The starting design is a nanobody modelled against dynein light chain roadblock from Rhabditida. Its CDR2 loop lies across the target's strands, while residues from CDR1, CDR2 and the framework meet a helix. CDR3 touches both the strands and the target's N-terminal end.

Target sequence: MADVEETIKRIQAQKGVVGVIVMDSLGRAIRSTLDEEATNQHSTLLQQLCDKTRGVIRELDASNDLTFVRIRTKKNEIMIVPDRDYLLAVFENLAS

Starting design: QVQLVESGGGMVQPGGSLRLSCAASGFTFWDAIYSWVRRAPGKGPEWVSDIYFGDALIYYADSVKGRFTISRDNAKNTLYLQMNSLKPEDTALYYCVKGPGLLSRDEYSWGQGTQVTVSS

Predicted structure:
Amino acid sequence: MADVEETIKRIQAQKGVVGVIVMDSLGRAIRSTLDEEATNQHSTLLQQLCDKTRGVIRELDASNDLTFVRIRTKKNEIMIVPDRDYLLAVFENLAS
Amino acid sequence: QVQLVESGGGMVQPGGSLRLSCAASGFTFWDAIYSWVRRAPGKGPEWVSDIYFGDALIYYADSVKGRFTISRDNAKNTLYLQMNSLKPEDTALYYCVKGPGLLSRDEYSWGQGTQVTVSS
């Protein structure tokens, strides 16, 4: 019916969303609604953060697993969702 | 096999409330993308609310924002739509929809719908 591109478009269309990146397990961007420079900068760092966070959770409890990370900064929120071999990052304005 | 069964519809007066349920089966509930979609008489489908990846991302159509709340109970594999302050224009057949996973070619799965009628 609909493919994954339609889902990304719907997320990006939501009020307050300023960017969406889908990346692989190595931090390589597969799809992005941001420009190339922002995409490359964010995807690498966020993949590394997600890997570290997953490692922490597993060390604390080996039967547990990370489902998502929500990061609030002074300027925005970043949601990171691991989905099998991929990561989704969604960037949102604070004024929602 | 994937199965979605909606319930909780009915007739209600303007200003009233209803809670719709969608029972899901046949797969891992957490990694699915769920939506409530409504189809008013004589109109096309309107995407009412989305809940992605557990409750990591939740979105609403402007027409229902502040009145409707989507939620889920992972232990029961059930999706909910709490509808408050109902208006006659909310009258529609409401569908629970399971979307594909990220970068998946899986098709959307639809329930059969539950009727909501708001009238004096």

Residues are numbered sequentially along each chain, not by an antibody scheme. None of these binders has been made or tested, so all structures and binding effects are predictions. Each trial applies one or more swaps to the working design, the best binder so far, and is judged against it.

## Trial 1: S104M

Ser104 in CDR3 grazes target Val4. Is S104M enhancing, neutral or detrimental for affinity?

Result: Neutral, as modelled, and the swap is not kept. Met104 finds no lasting partner, so its extra length probably goes unused.

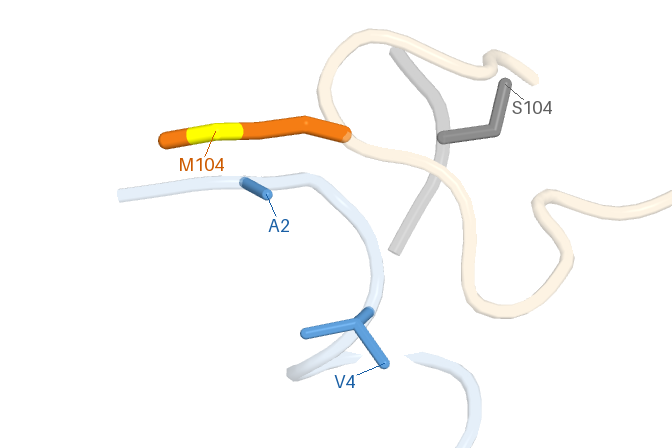
S104M beside target Ala2 and Val4, with the old side chain gray, the new one orange and target residues blue. These views use one predicted model apiece and draw its polar contacts as dashes; a bond that most other predictions lack is treated as absent in the text.

## Trial 2: A56R/L57F

In CDR2, Ala56 rests on target Phe68 and Met79 and makes a backbone hydrogen bond to Arg70. Binder Leu57 meets target Met79 and Val90. Does A56R/L57F gain affinity?

Result: No, predicted affinity falls, and both swaps are dropped. The variant cannot be placed reliably. Bulk or charge may disturb this hydrophobic patch, but neither swap can be singled out.

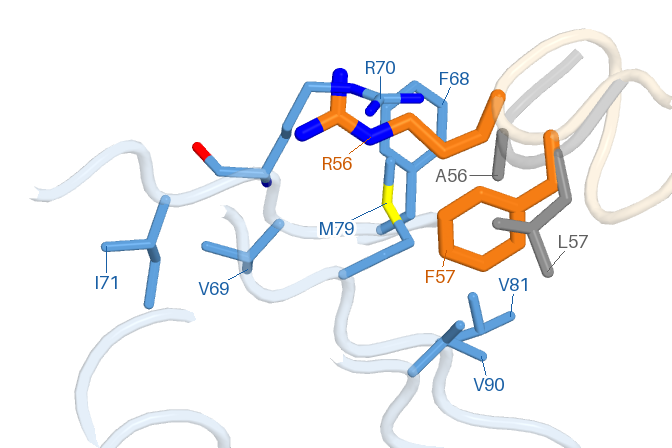
A56R/L57F laid onto the earlier pose, near target Phe68, Arg70, Met79 and Val90.

## Trial 3: G99L

Gly99 in CDR3 has no regular contact with the target. Is G99L an improvement over the working design?

Result: Yes, a predicted improvement, and it is carried forward. Leu99 lies against target Arg10, plausibly supporting the arginine's hydrocarbon stem. Binder Ser35 gains a hydrogen bond to that arginine, while binder Trp47 trades it for target Gln14.

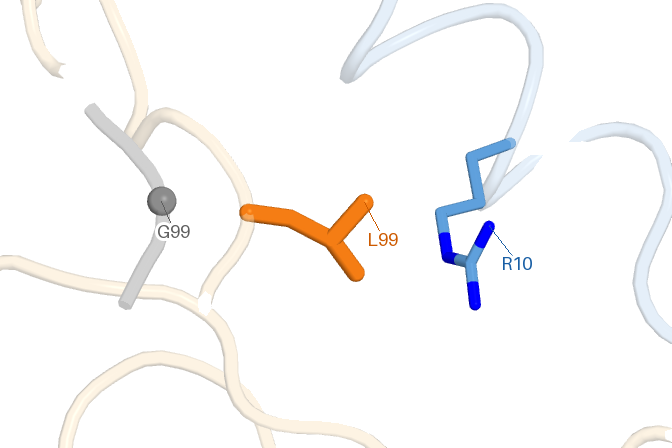
G99L beside target Arg10.

## Trial 4: W30S/L103F

Trp30 in CDR1 brushes target Arg84, and Leu103 in CDR3 sits against target Tyr86. What is the verdict on W30S/L103F?

Result: Favourable: computed binding improves, and both swaps are kept. Ser30 makes no lasting contact, while Phe103 reaches target Val4 and Val22 as well as Tyr86. The ring may fill this hydrophobic site better, though the swaps are not tested separately.

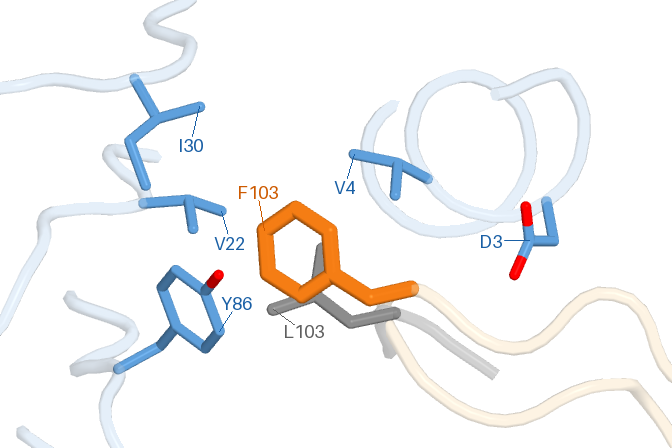
L103F among target Val4, Val22, Ile30 and Tyr86.

## Trial 5: D50M

Asp50 in CDR2 forms a salt bridge with target Arg10. Is the binder worse after D50M?

Result: Yes, it is predicted to bind far worse, so Asp50 stays. No dependable pose emerges. Uncharged methionine cannot form the salt bridge, which probably explains the loss.

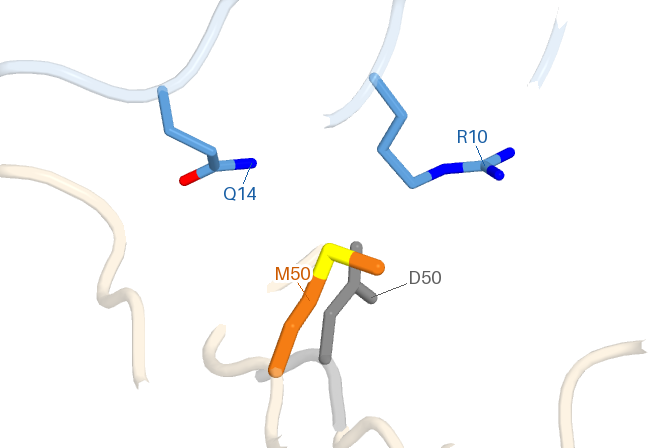
D50M beside target Arg10 and Gln14.

## Trial 6: I33F

Ile33 in CDR1 lightly touches target Thr7 on the helix. Is I33F enhancing, neutral or detrimental?

Result: Strongly enhancing in the prediction, and it joins the working design. Phe33 settles against Thr7, suggesting that the larger ring closes a gap left by isoleucine.

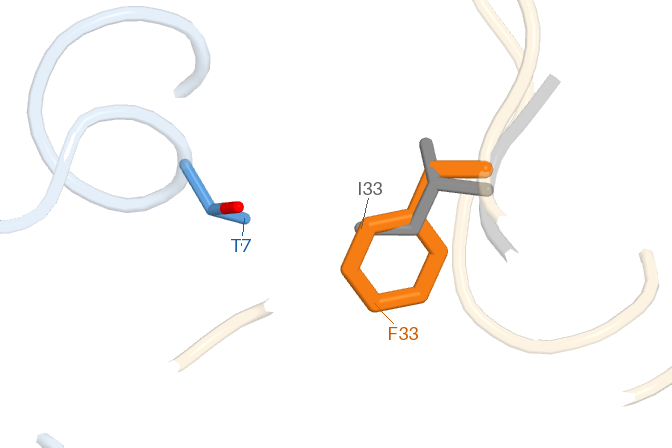
I33F beside target Thr7.

## Trial 7: Y59R/G101S

Tyr59 in CDR2 contacts target Gln14 and Val17 and hydrogen-bonds to Glu92. Gly101 in CDR3 skims target Thr7. Does Y59R/G101S raise affinity?

Result: No, predicted affinity drops sharply, and neither swap is kept. The pose is uncertain. Losing the tyrosine's contacts, the glycine's flexibility or both could be responsible.

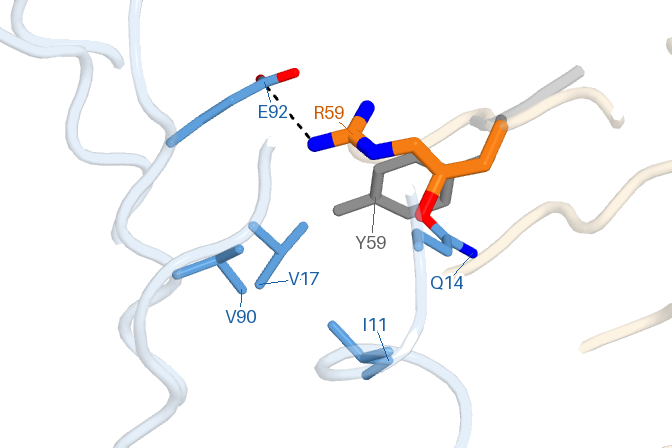
Y59R near target Gln14, Val17 and Glu92.

## Trial 8: Y108T

Tyr108 in CDR3 leans on target Glu6 and hydrogen-bonds to it. Does Y108T improve on the working design?

Result: No, modelled binding is on par, and Tyr108 stays. Thr108 has no steady partner, which suggests that the Glu6 contact contributes little.

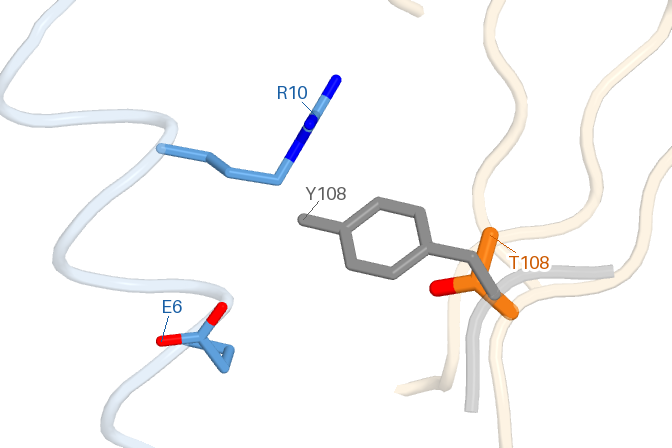
Y108T near target Glu6 and Arg10.

## Trial 9: F33R/Y59F

Binder Phe33 covers target Thr7, while binder Tyr59 engages target Gln14, Val17 and Glu92. What is the verdict on F33R/Y59F?

Result: Unfavourable, with much weaker predicted binding, so the pair is dropped. The pose shifts, and Arg33 forms a salt bridge with target Asp3 and a hydrogen bond to Thr7. Phe59 meets target Arg10, Ile11 and Gln14 but has no hydroxyl for Glu92. The new contacts apparently fail to replace the old, and either swap could be to blame.

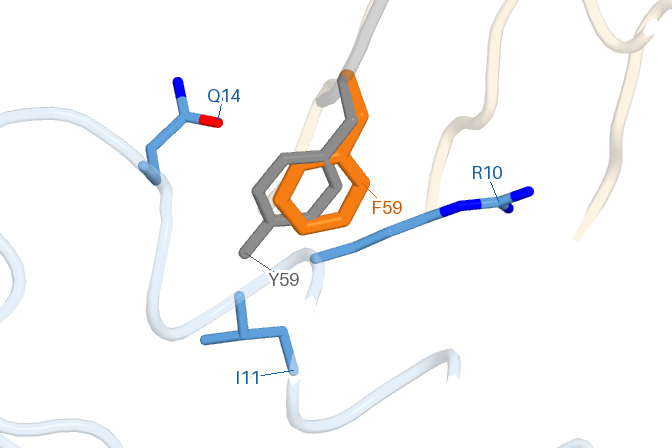
Y59F near target Arg10, Ile11 and Gln14, with the old binder laid onto the new pose.

## Trial 10: G101P

Gly101 in CDR3 makes glancing contact with target Thr7. Is the binder worse, better or much the same after G101P?

Result: It is expected to bind far worse, so Gly101 stays. Pro101 still grazes Thr7, while binder Leu102 loses target Val22. Proline's restricted backbone may distort the loop.

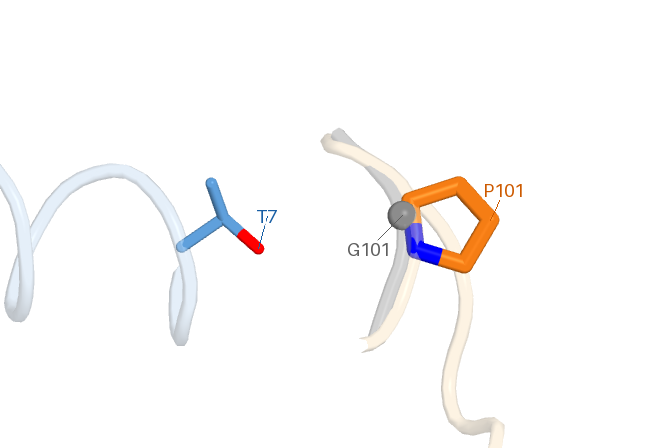
G101P beside target Thr7.

## Trial 11: F53V

Phe53 in CDR2 spans target Val81, Asp83 and Leu88 on the strands. Is F53V enhancing, neutral or detrimental?

Result: Severely detrimental to computed affinity, and it is discarded. Val53 keeps Val81 and Asp83 but loses Leu88, probably because it is too short to cover the patch.

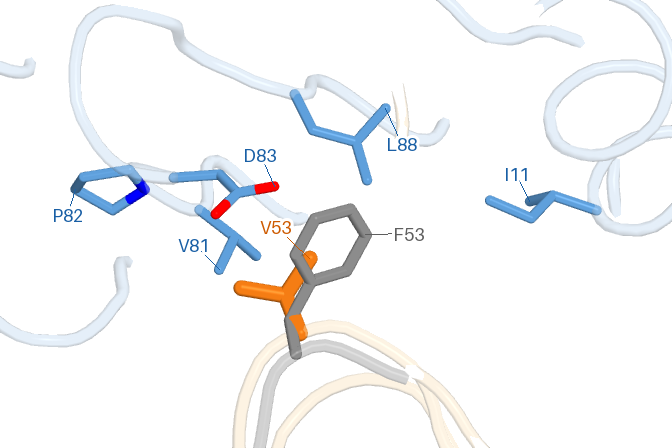
F53V near target Val81, Asp83 and Leu88.

## Trial 12: D31T

Asp31 in CDR1 makes a salt bridge with Arg84 in a target loop. Is D31T a gain-of-affinity swap?

Result: No, predicted affinity is about unchanged, and Asp31 stays. Thr31 makes no lasting contact. The bridge may be worth little because water competes for both charges.

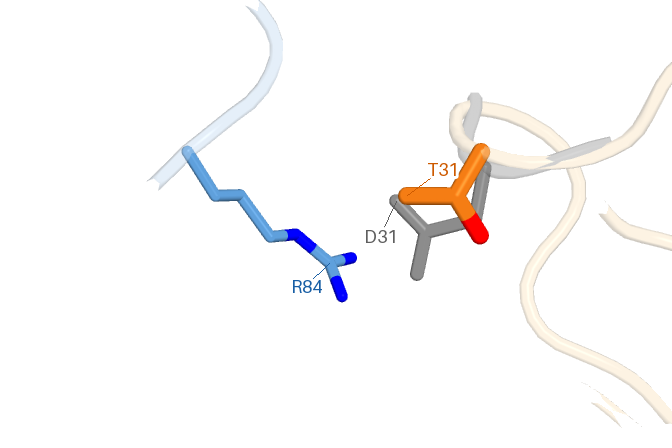
D31T beside target Arg84.

## Trial 13: L57V

Leu57 in CDR2 nestles against target Met79 and Val90. Is L57V an improvement over the working design?

Result: No, it is a large step backward in modelled binding, so Leu57 stays. Val57 only brushes target Met79 and Val81. The shorter side chain probably leaves this hydrophobic site underfilled.

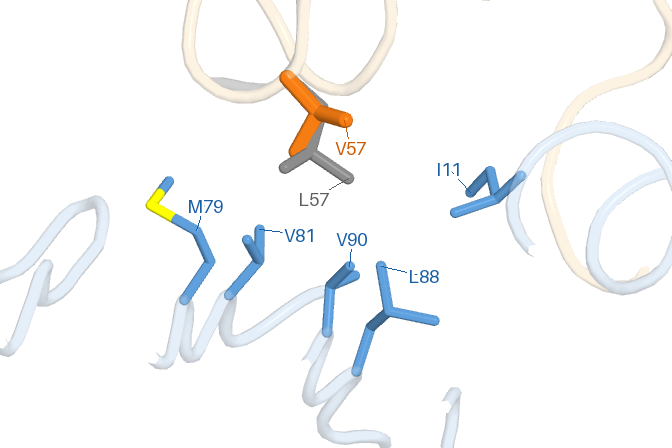
L57V near target Met79, Val81 and Val90.

## Trial 14: A56I

Ala56 in CDR2 now rests on target Phe68 and Val81. What is the verdict on A56I?

Result: Neutral. Predicted binding is about the same, and Ala56 stays. Ile56 meets the same partners, while binder Leu57 loses target Val90. The extra bulk seems tolerated but unrewarded.

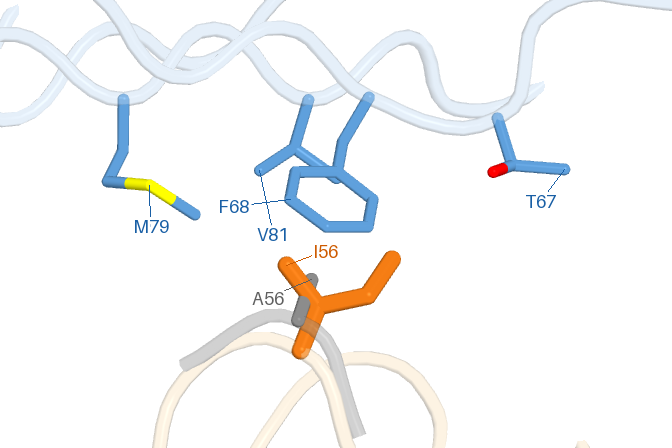
A56I near target Phe68 and Val81.

## Trial 15: Y52L

Tyr52 in CDR2 lies along target Thr7 and Ile11 and hydrogen-bonds to Arg10. Does Y52L leave the binder better, worse or much the same?

Result: It binds far worse in the model, so Tyr52 stays. Leu52 touches Arg10 and Ile11 without the hydrogen bond, and binder Phe33 loses target Thr7. Both ring and hydroxyl may help seat the helix.

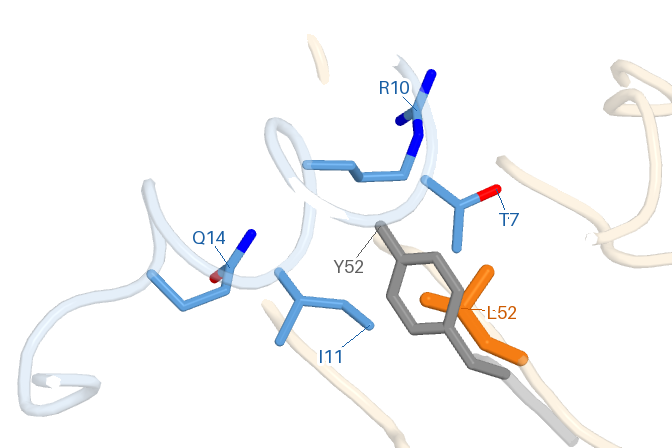
Y52L near target Thr7, Arg10 and Ile11.

## Trial 16: S35Q

Ser35 in CDR1 now has only slight contact with target Arg10. Is S35Q enhancing, neutral or detrimental?

Result: Highly detrimental to predicted affinity, and Ser35 stays. Gln35 also just grazes Arg10, but binder Asp50 loses its salt bridge to that arginine. The longer side chain probably crowds the charged pair.

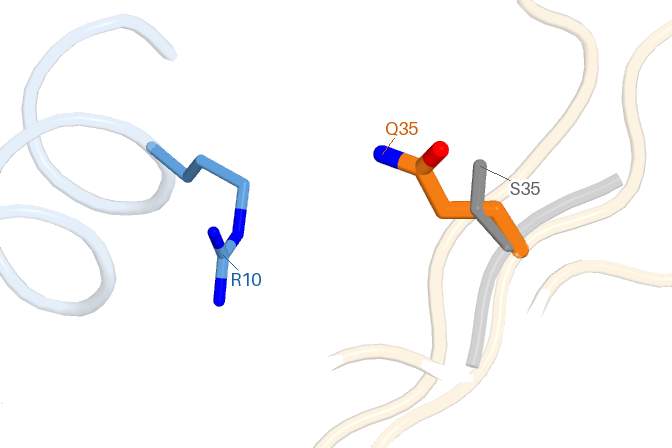
S35Q beside target Arg10.

## What the target wants

The best design of the series carries W30S/I33F/G99L/L103F and is predicted to bind far better than the start.

Final design: QVQLVESGGGMVQPGGSLRLSCAASGFTFSDAFYSWVRRAPGKGPEWVSDIYFGDALIYYADSVKGRFTISRDNAKNTLYLQMNSLKPEDTALYYCVKLPGLFSRDEYSWGQGTQVTVSS

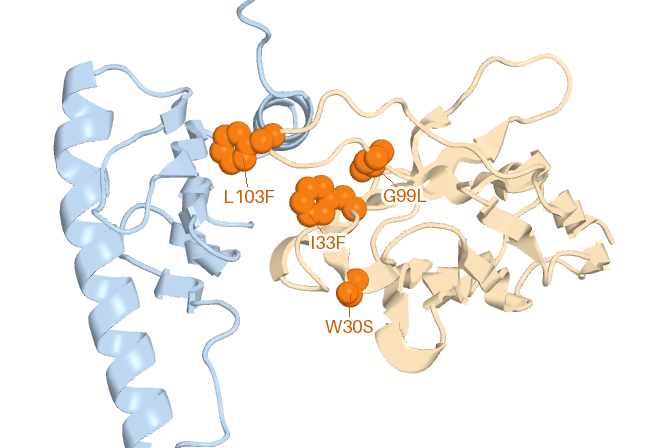
The final complex, with the target pale blue, the binder pale orange and side chains that differ from the start as orange spheres.

On the target's helix, the predictions favour a close fit around Arg10: an acid at binder position 50, tyrosine at 52, leucine at 99 and a small residue at 35. They also favour an aromatic ring at 33 against target Thr7.

On the strands, they favour hydrophobic side chains with enough reach, namely binder Phe53 over target Val81 and Leu88, and binder Leu57 against target Met79 and Val90. Binder Phe103 near target Val22, Ile30 and Tyr86 also looks useful, as does binder Tyr59 bonding to target Glu92, though the evidence for both comes from paired swaps.

Binder positions 31, 56, 104 and 108 tolerate the single swaps tried. The predictions argue against removing or crowding the Asp50 salt bridge, replacing Tyr52 with leucine, shrinking Phe53 or Leu57 to valine, and putting proline in place of Gly101.